Stepwise changes to an antibody Fv against a response regulator receiver domain

The target was a response regulator receiver domain-containing protein from Alphaproteobacteria.

Target sequence: MASDQKGDGALAKRVLLIEDEPNIIEALSFILSRAGYTVHTHEDGTTAMDKIRNQRPDMILLDVMLPGRSGFDILRDLRADPGTSDLPVMMLTARGQAKDRALAEALGADQFMTKPFANDEVCAQVRAMIGA

Starting Fv, numbered sequentially along each chain: VH: QVQLVQSGAEVKKPGASVKVSCKASGYDLDNHRTNWMRQAPGQGLEWMGWIKTFQGKTTYADKFQGRVTFTLDTSISTAYMELSRLRSDDTAVYYCARGSFLDEDENSEKWGQGTLVTVSS VL: DVVMTQSPLSLPVTLGQPASISCRSSQSLLVSEDYTSLHWYLQKPGQSPQLLIYLMSNRAWGVPDRFSGSGSGTDFTLKISRVEAEDVGVYYCMQLINMIMTFGQGTKLEIK

A model of the two together, with the target as the first chain:
């Protein structure tokens, strides 16, 4: 696409989506890919840290509820490792989890988004966190 | 190759302020956390706090709370540390550091070269 | 506040011999099942510190396998199996819980 030449030879920013809900994975992958990001996905909380290290993403979209390990446990691990401690993290959670927002902030999340989300809001937040 | 380049050495009198700059080259500052440390002559490393590029959030170590301010100028990829009401025991080499997971050959923090600040009457 | 205590503070070693540095924390550094936030840095003469070992036992990229880390939740050891001239410098343990960095006092390794 001619509009994608805007990066002046820069590689597309990489987003790692850690989420186990197939419909959410498909929707966010589509939205963010159309916005010009390279999207990788991962479903298993127990292997999430290995995936993060292997993919070396520019940011992480991290669901709180995952099989194996909670997103909070993964966030705690990320912030304890000097190699990953400054990776941008947006937490995804179900509506009505106000205590989850407070915990996410205390553990060092950079942003928090409640499901269901609007396409424009997701893109705006990702752009604000890592640019185009 | 990521590099953090700090401003040059400074000599200050007690009671003055100093502002140390830390310019990132090789990548944007966007969404990175910058840590600040210092090392007095013959002493160990001491963490002063950090600033996140996103939203400019800061955390200061208790010892420096009220005397240190971290700021950013993202248009020139530069972080700043300002320390006020300087005392002779603030004489130290000041470092900025950032973690870098994006370098294919490294999974480690990058540190600036250090800035010597000397406080003497 | 977490206090990190290293011993010894000065470590003269003969080339080719092993070296061992201890670090003790005032609180457990266990973050989760497999993660202990204890890291080791080396500051060579005239240089900025560089990461050597992360998460207790993992070598940073490019670190020779003569360096190893081990420990528990509060007691940690860095070992060098055969000291080389390039290993001279000051070694620091560091913890990174809640994104707060706390360094030990440092151990100066010298060739005697």
């Amino acid at each position: 696409m001619a509009s994608d030449q805007k990066g002046d030879g820069a590689l597309a920013k990489r987003v790692l989506l850690i989420e186990d809900e197939p419909n959410i994975i498909e929707a966010l992958s589509f939205i963010l890919s159309r916005a010009g990001y390279t999207v990788h996905t991962h479903e298993d909380g127990t292997t999430a840290m290995d995936k993060i290290r292997n993919q070396r993403p520019d940011m992480i979209l991290l669901d709180v509820m995952l099989p194996g390990r909670s997103g909070f446990d993964i966030l705690r691990d990320l912030r304890a490792d000097p190699g990953t401690s400054d990776l941008p993290v947006m937490m995804l959670t179900a509506r009505g989890q106000a205590k989850d927002r407070a915990l996410a902030e205390a553990l060092g999340a950079d942003q928090f988004m409640t499901k269901p989300f609007a396409n424009d809001e997701v893109c705006a937040q990702v752009r604000a966190m890592i640019g185009a | 190759q990521v590099q953090l380049v700090q401003s040059g050495a400074e000599v200050k009198k007690p009671g003055a302020s100093v502002k140390v700059s830390c310019k990132a080259s090789g990548y944007d500052l966007d969404n990175h956390r910058t840590n600040w440390m210092r090392q007095a002559p013959g002493q160990g490393l001491e963490w002063m706090g950090w600033i996140k590029t996103f939203q400019g959030k800061t955390t200061y170590a208790d010892k420096f709370q009220g005397r240190v301010t971290f700021t950013l100028d993202t248009s020139i990829s530069t972080a700043y540390m300002e320390l006020s009401r300087l005392r002779s025991d603030d004489t130290a080499v000041y470092y900025c550091a950032r973690g870098s997971f994006l370098d294919e050959d490294e999974n480690s923090e990058k540190w600036g070269q250090g800035t010597l600040v000397t406080v003497s009457s | 506040d977490v206090v990190m205590t290293q011993s010894p503070l000065s470590l003269p070693v003969t080339l080719g011999q092993p070296a061992s540095i201890s670090c003790r924390s005032s609180q457990s550094l266990l973050v989760s099942e497999d993660y202990t936030s204890l890291h080791w840095y080396l500051q060579k003469p005239g240089q900025s510190p560089q990461l050597l070992i992360y998460l207790m036992s993992n070598r940073a990229w490019g670190v020779p396998d003569r360096f190893s880390g081990s420990g528990s939740g509060t007691d940690f050891t860095l070992k060098i199996s055969r000291v080389e001239a390039e290993d001279v410098g000051v070694y620091y343990c560091m913890q990174l819980i809640n994104m707060i960095m706390t360094f030990g006092q440092g151990t100066k390794l010298e060739i005697k």

All structures and binding effects described here were predicted by a model, not measured in experiments.

The first step was light p.Ser37Tyr. The serine sat against target Ala80 and hydrogen-bonded to its backbone. Predicted affinity was far lower, and the variant could not be docked reliably. A position so close to the target backbone probably had no room for a ring.

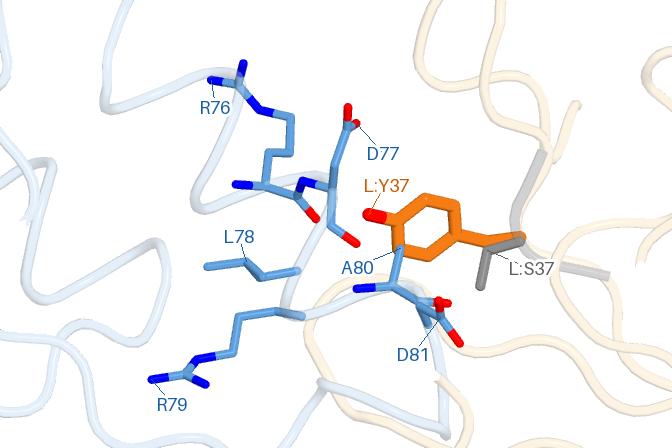
Light p.Ser37Tyr overlaid on the parent's pose near target Ala80, with the old side chain gray, the new one orange and target residues blue. Each close-up shows one of several predicted models, with close polar atoms joined by dashes; the text follows the consensus of the predictions, so the two can differ.

Heavy p.Glu104Gly removed a CDR-H3 side chain that had no lasting target contact. The variant was less likely to bind, by the model, and its placement was uncertain. Contacts did not explain this, though glycine may have loosened the loop.

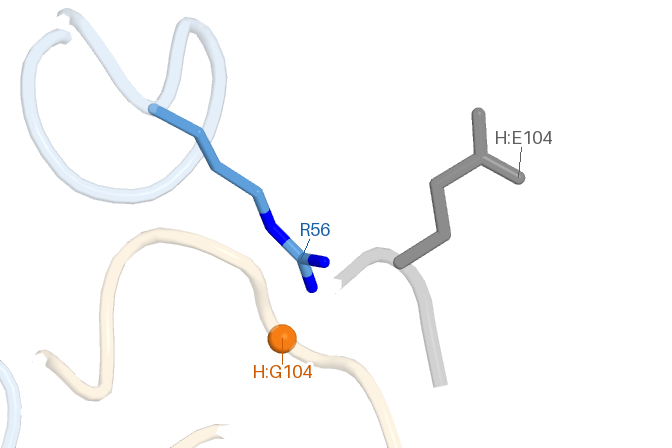
Heavy p.Glu104Gly overlaid on the parent's pose beside target Arg56.

Next, heavy p.Arg33Tyr came with light p.Met99Leu. The arginine hydrogen-bonded to target Ser85 and touched Asp86, while the methionine lay against target Arg79. Predicted affinity fell sharply. No convincing complex formed, and either lost hydrogen bonding or leucine's branched shape could have been responsible.

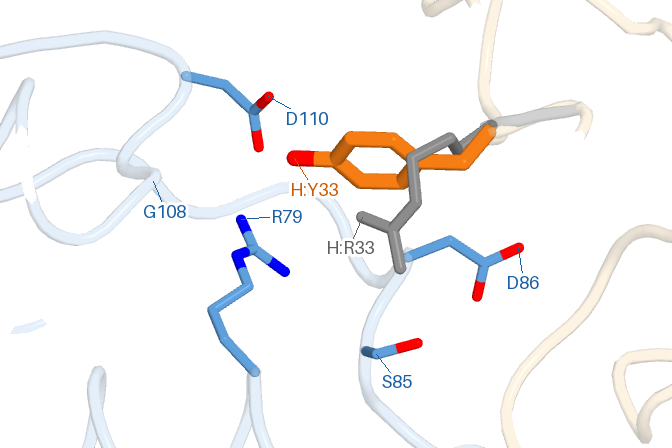
Heavy p.Arg33Tyr overlaid on the parent's pose near target Arg79, Ser85 and Asp86.

Heavy p.Arg33Gly removed the same arginine, alongside heavy p.Phe54Asp, which replaced a CDR-H2 ring resting on target Asp110, Ala128 and Met129. The model rated this pair far less likely to bind and found no clear orientation. A carboxylate on that partly hydrophobic patch, beside another acid, was a plausible cause, but the glycine could also have contributed.

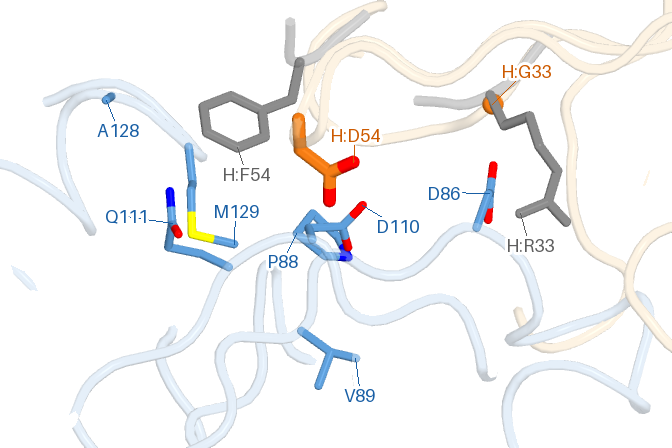
Heavy p.Arg33Gly and p.Phe54Asp overlaid on the parent's pose near target Asp86, Asp110 and Met129.

Light p.Tyr35Ile replaced a CDR-L1 tyrosine that touched target Met49 and Asp77 and hydrogen-bonded to Arg53. Predicted affinity was much lower, with no dependable docking. A wholly nonpolar side chain may have been a poor neighbor for those charged residues.

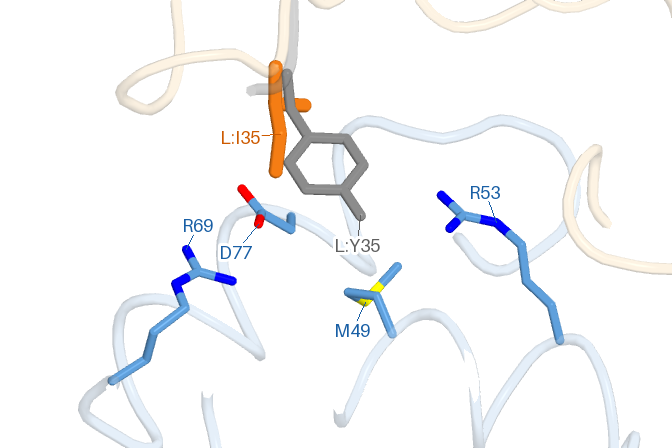
Light p.Tyr35Ile overlaid on the parent's pose near target Met49, Arg53 and Asp77.

Heavy p.Ser100Met and p.Phe101Lys changed adjacent CDR-H3 positions. The serine had no stable partner, whereas the phenylalanine contacted target Ile52, Arg53, Arg56, Thr84 and Leu87. Predicted affinity was higher, and this variant replaced the starting design as the parent. Heavy Met100 now met target Gly83, while heavy Lys101 gave up the ring's contacts and lay near the similarly charged target Arg14. The methionine's packing may have helped, but the contacts hardly explained the gain, and neither swap was tested alone.

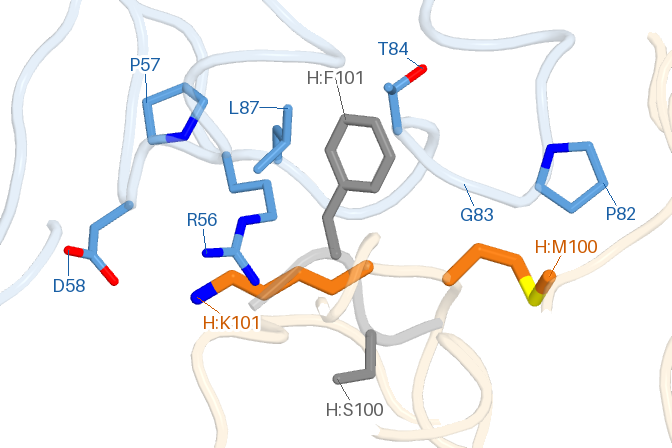
Heavy p.Ser100Met and p.Phe101Lys with target Arg56, Gly83, Thr84 and Leu87.

Heavy p.Phe54Trp then enlarged the ring on target Ala128 and Met129, while heavy p.Gly99Pro replaced a glycine whose backbone hydrogen-bonded to target Asp86. Binding became far less likely, by the model, which could not settle on a complex. Proline lacks an amide hydrogen and restricts the backbone, and tryptophan might have crowded its patch, so either was a plausible cause.

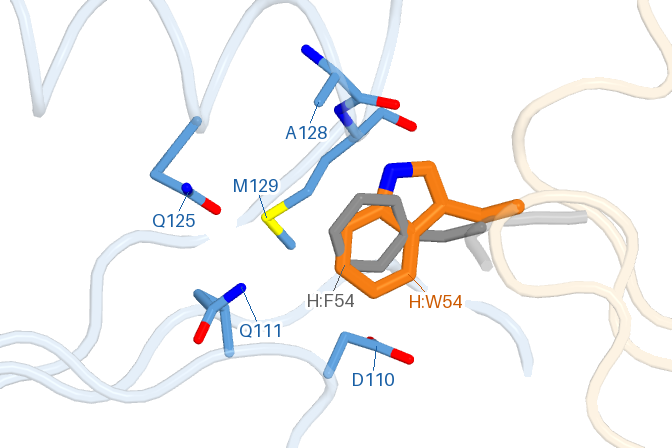
Heavy p.Phe54Trp with target Asp110, Ala128 and Met129.

Heavy p.Arg33Asn came alone. In this parent the arginine hydrogen-bonded to the target Ser85 backbone and formed a salt bridge with Asp86, close to Arg79. Predicted affinity was essentially unchanged, and the parent stayed. The asparagine still touched target Asp86; heavy Leu102 gained contact with target Gly83, and light Met99 lost target Gly108. Relief of repulsion from target Arg79 may have offset the lost bonds. Arginine itself was apparently dispensable.

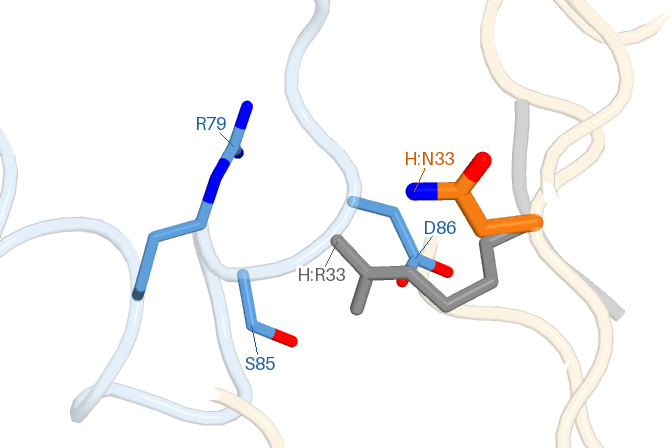
Heavy p.Arg33Asn with target Arg79, Ser85 and Asp86.

The next step combined heavy p.Lys101Thr with light p.Met99Asn. The lysine lay near target Arg14, and the methionine leaned on target Arg79 and Gly108. Predicted affinity dropped steeply, leaving no trustworthy pose. A short polar amide may have failed to replace the methionine's packing, although the threonine's effect could not be separated.

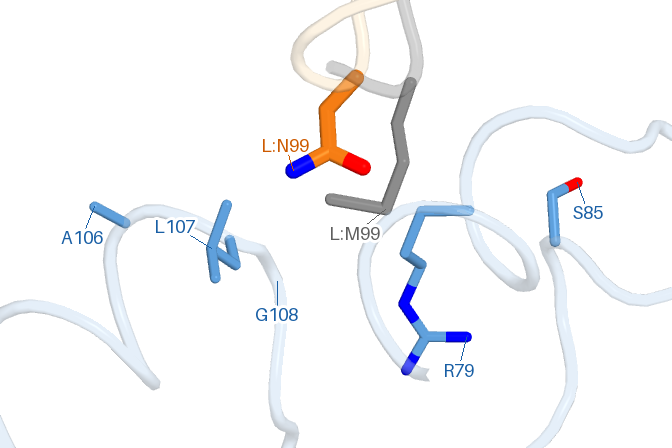
Light p.Met99Asn with target Arg79 and Gly108.

Heavy p.Glu104Gln neutralized a glutamate that by now formed a salt bridge with target Arg56. The model found it about as likely to bind as the parent, and it was not kept. Glutamine only grazed that arginine, suggesting that the bridge added little and that the earlier glycine had cost something other than charge.

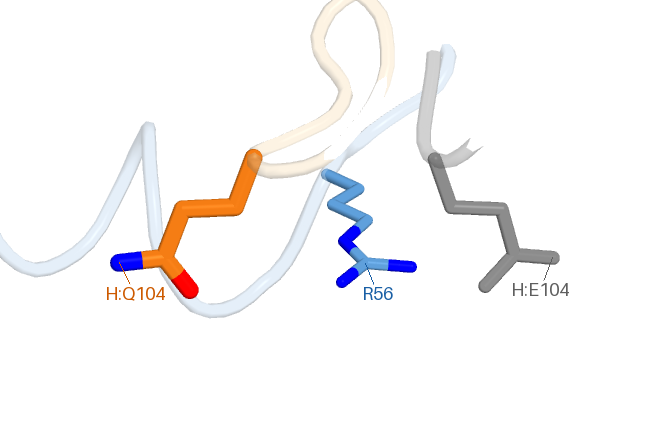
Heavy p.Glu104Gln beside target Arg56, with the parent overlaid on the new pose.

Heavy p.His32Asn and p.Gly99Tyr both bordered target Asp86, which the histidine brushed and the glycine held through a backbone hydrogen bond. Predicted affinity stayed level, and the parent was retained. The asparagine lightly touched target Asp86 and Pro88, while the tyrosine kept the backbone bond and packed against the aspartate. Heavy position 99 could apparently accept bulk, at least in this pairing.

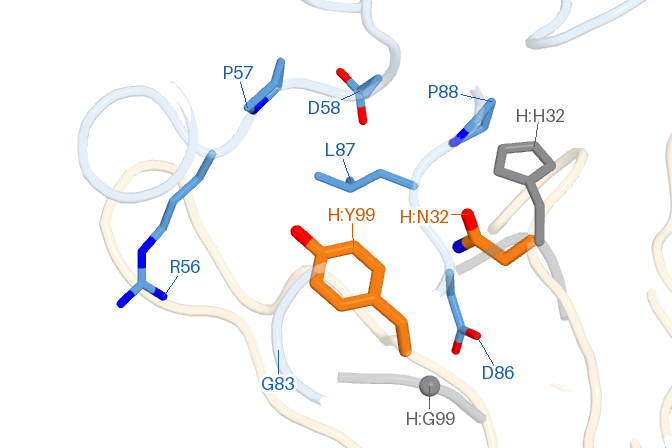
Heavy p.His32Asn and p.Gly99Tyr with target Asp86 and Pro88.

Heavy p.Asp30Asn removed a CDR-H1 negative charge near target Asp58. This made no real difference to predicted affinity and was not carried forward. The asparagine skimmed target Met129, while heavy Asp103 now approached target Asp58, so one repulsion may have replaced another.

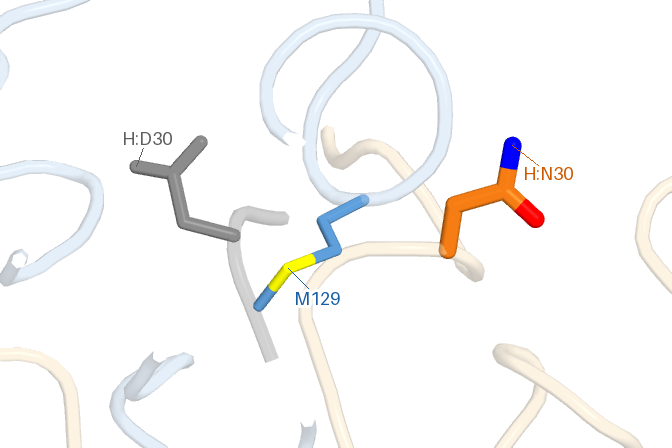
Heavy p.Asp30Asn beside target Met129, with the parent overlaid on the new pose.

Light p.Tyr54Arg changed a framework residue resting on target Pro82. The variant was more likely to bind, by the model, and became the parent. The arginine formed a salt bridge with target Asp81, which presumably outweighed its proximity to target Arg53. Meanwhile, the backbone hydrogen bond to target Asp86 passed from heavy Gly99 to heavy Arg33.

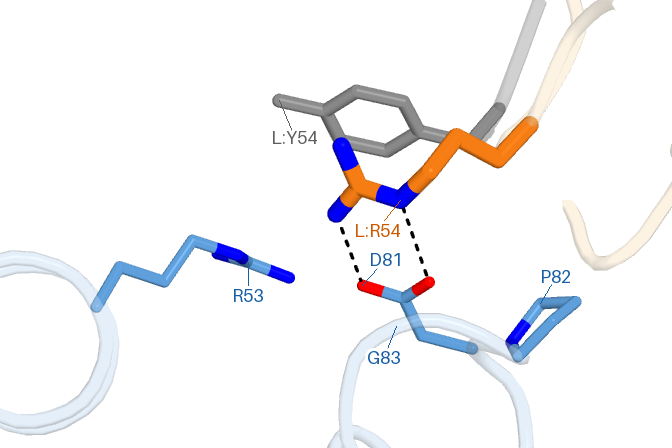
Light p.Tyr54Arg with target Arg53, Asp81 and Pro82.

Heavy p.Gly99Asp replaced the glycine, now only in glancing contact with target Asp86. Predicted affinity was far lower, and the complex was poorly defined. Since tyrosine had been tolerated in an earlier parent, repulsion between the aspartates seemed a better explanation than size.

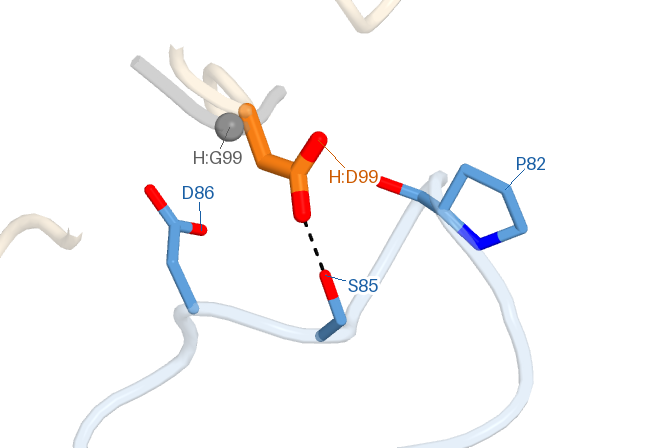
Heavy p.Gly99Asp with target Pro82, Ser85 and Asp86.

Heavy p.Leu102Asn exchanged a leucine that lay against target Arg56, Thr84 and Leu87, its backbone hydrogen-bonded to that arginine. Predicted affinity rose, and the swap was kept. The asparagine still touched target Arg56 and made a backbone-to-backbone hydrogen bond with Gly83. Heavy Met100 also gained main-chain bonds to the backbone of target Pro82, Ser85 and Asp86. Asparagine readily adopts turn conformations and may have let CDR-H3 settle more closely along this target loop.

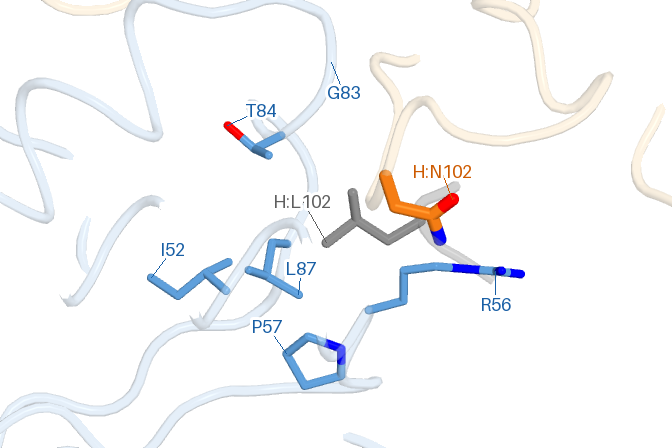
Heavy p.Leu102Asn with target Arg56, Gly83, Thr84 and Leu87.

Light p.Tyr35Thr shortened the residue that lay across target Met49, Arg53 and Asp77 and hydrogen-bonded to the arginine. By the model, binding was more likely, and this became the parent. Threonine retained only the contact with target Asp77, so the contacts did not explain the gain. Its small, hydroxyl-bearing side chain may have suited that acid better than isoleucine had, though the parent had also changed between those steps.

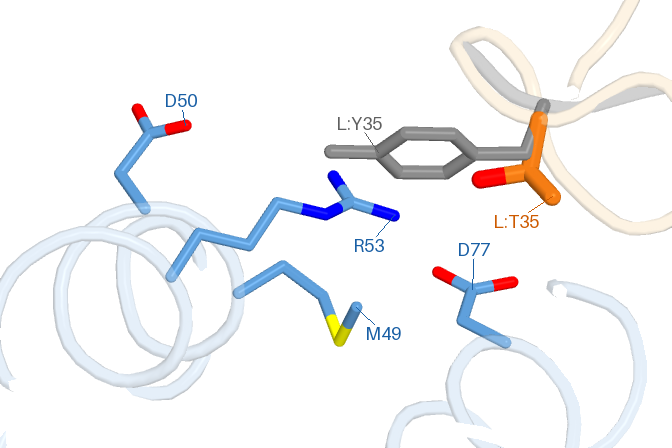
Light p.Tyr35Thr with target Met49, Arg53 and Asp77.

Heavy p.Lys57Arg was paired with light p.Ser32Gly. The lysine formed a salt bridge with target Glu105, and the serine hydrogen-bonded to target Asp77. Predicted affinity was lower, so the parent stood. The arginine only brushed target Glu105, Ala109 and Asp110, and the glycine scarcely reached target Arg69 and Asp77. Losing either polar interaction could have explained the decline, despite new packing of light Arg54 against target Pro82.

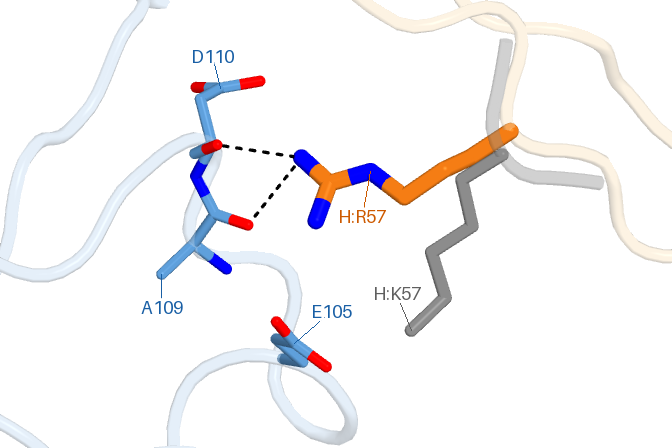
Heavy p.Lys57Arg with target Glu105, Ala109 and Asp110.

The best design overall carried heavy p.Ser100Met, p.Phe101Lys and p.Leu102Asn with light p.Tyr35Thr and p.Tyr54Arg. Its predicted affinity was far higher than the starting design's, and its interface was modelled with confidence.

Final Fv: VH: QVQLVQSGAEVKKPGASVKVSCKASGYDLDNHRTNWMRQAPGQGLEWMGWIKTFQGKTTYADKFQGRVTFTLDTSISTAYMELSRLRSDDTAVYYCARGMKNDEDENSEKWGQGTLVTVSS VL: DVVMTQSPLSLPVTLGQPASISCRSSQSLLVSEDTTSLHWYLQKPGQSPQLLIRLMSNRAWGVPDRFSGSGSGTDFTLKISRVEAEDVGVYYCMQLINMIMTFGQGTKLEIK

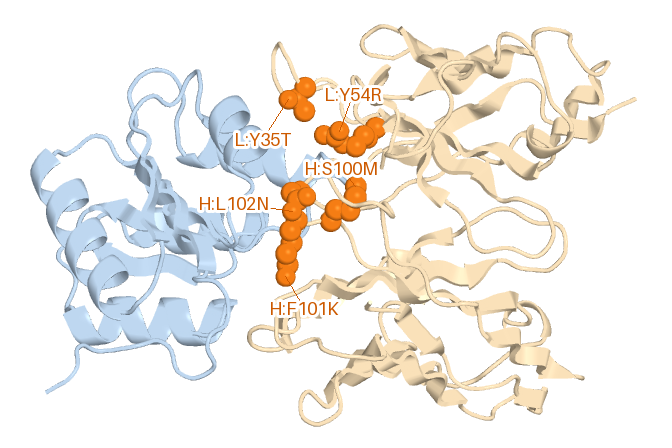
The whole final complex, with the target pale blue, the binder pale orange and side chains that differ from the start as orange spheres.

The predictions favored a binder that followed the target's surface from Ala80 to Pro88, largely by hydrogen-bonding to its backbone. Heavy Met100 and Asn102 paired with that stretch through their main chains, and heavy Lys101 ended up against target Asp86, Leu87 and Pro88. Light Ser37 and His39 held the backbone of target Ala80. Nearby, the model preferred a positive side chain at light 54, opposite target Asp81, and a small polar one at light 35, beside target Asp77.

The flanking preferences were less certain because they came from paired swaps. They pointed to keeping the ring of heavy Phe54 on target Ala128 and Met129, the flexible light Met99 on target Arg79 and Gly108, heavy Lys57 opposite target Glu105, and the hydroxyl of light Ser32 at target Asp77. Charge at heavy 30, 33 and 104 mattered little when an amide replaced it. The predictions argued against a bulky ring at light 37, isoleucine at light 35, an acid at heavy 99 and glycine at heavy 104.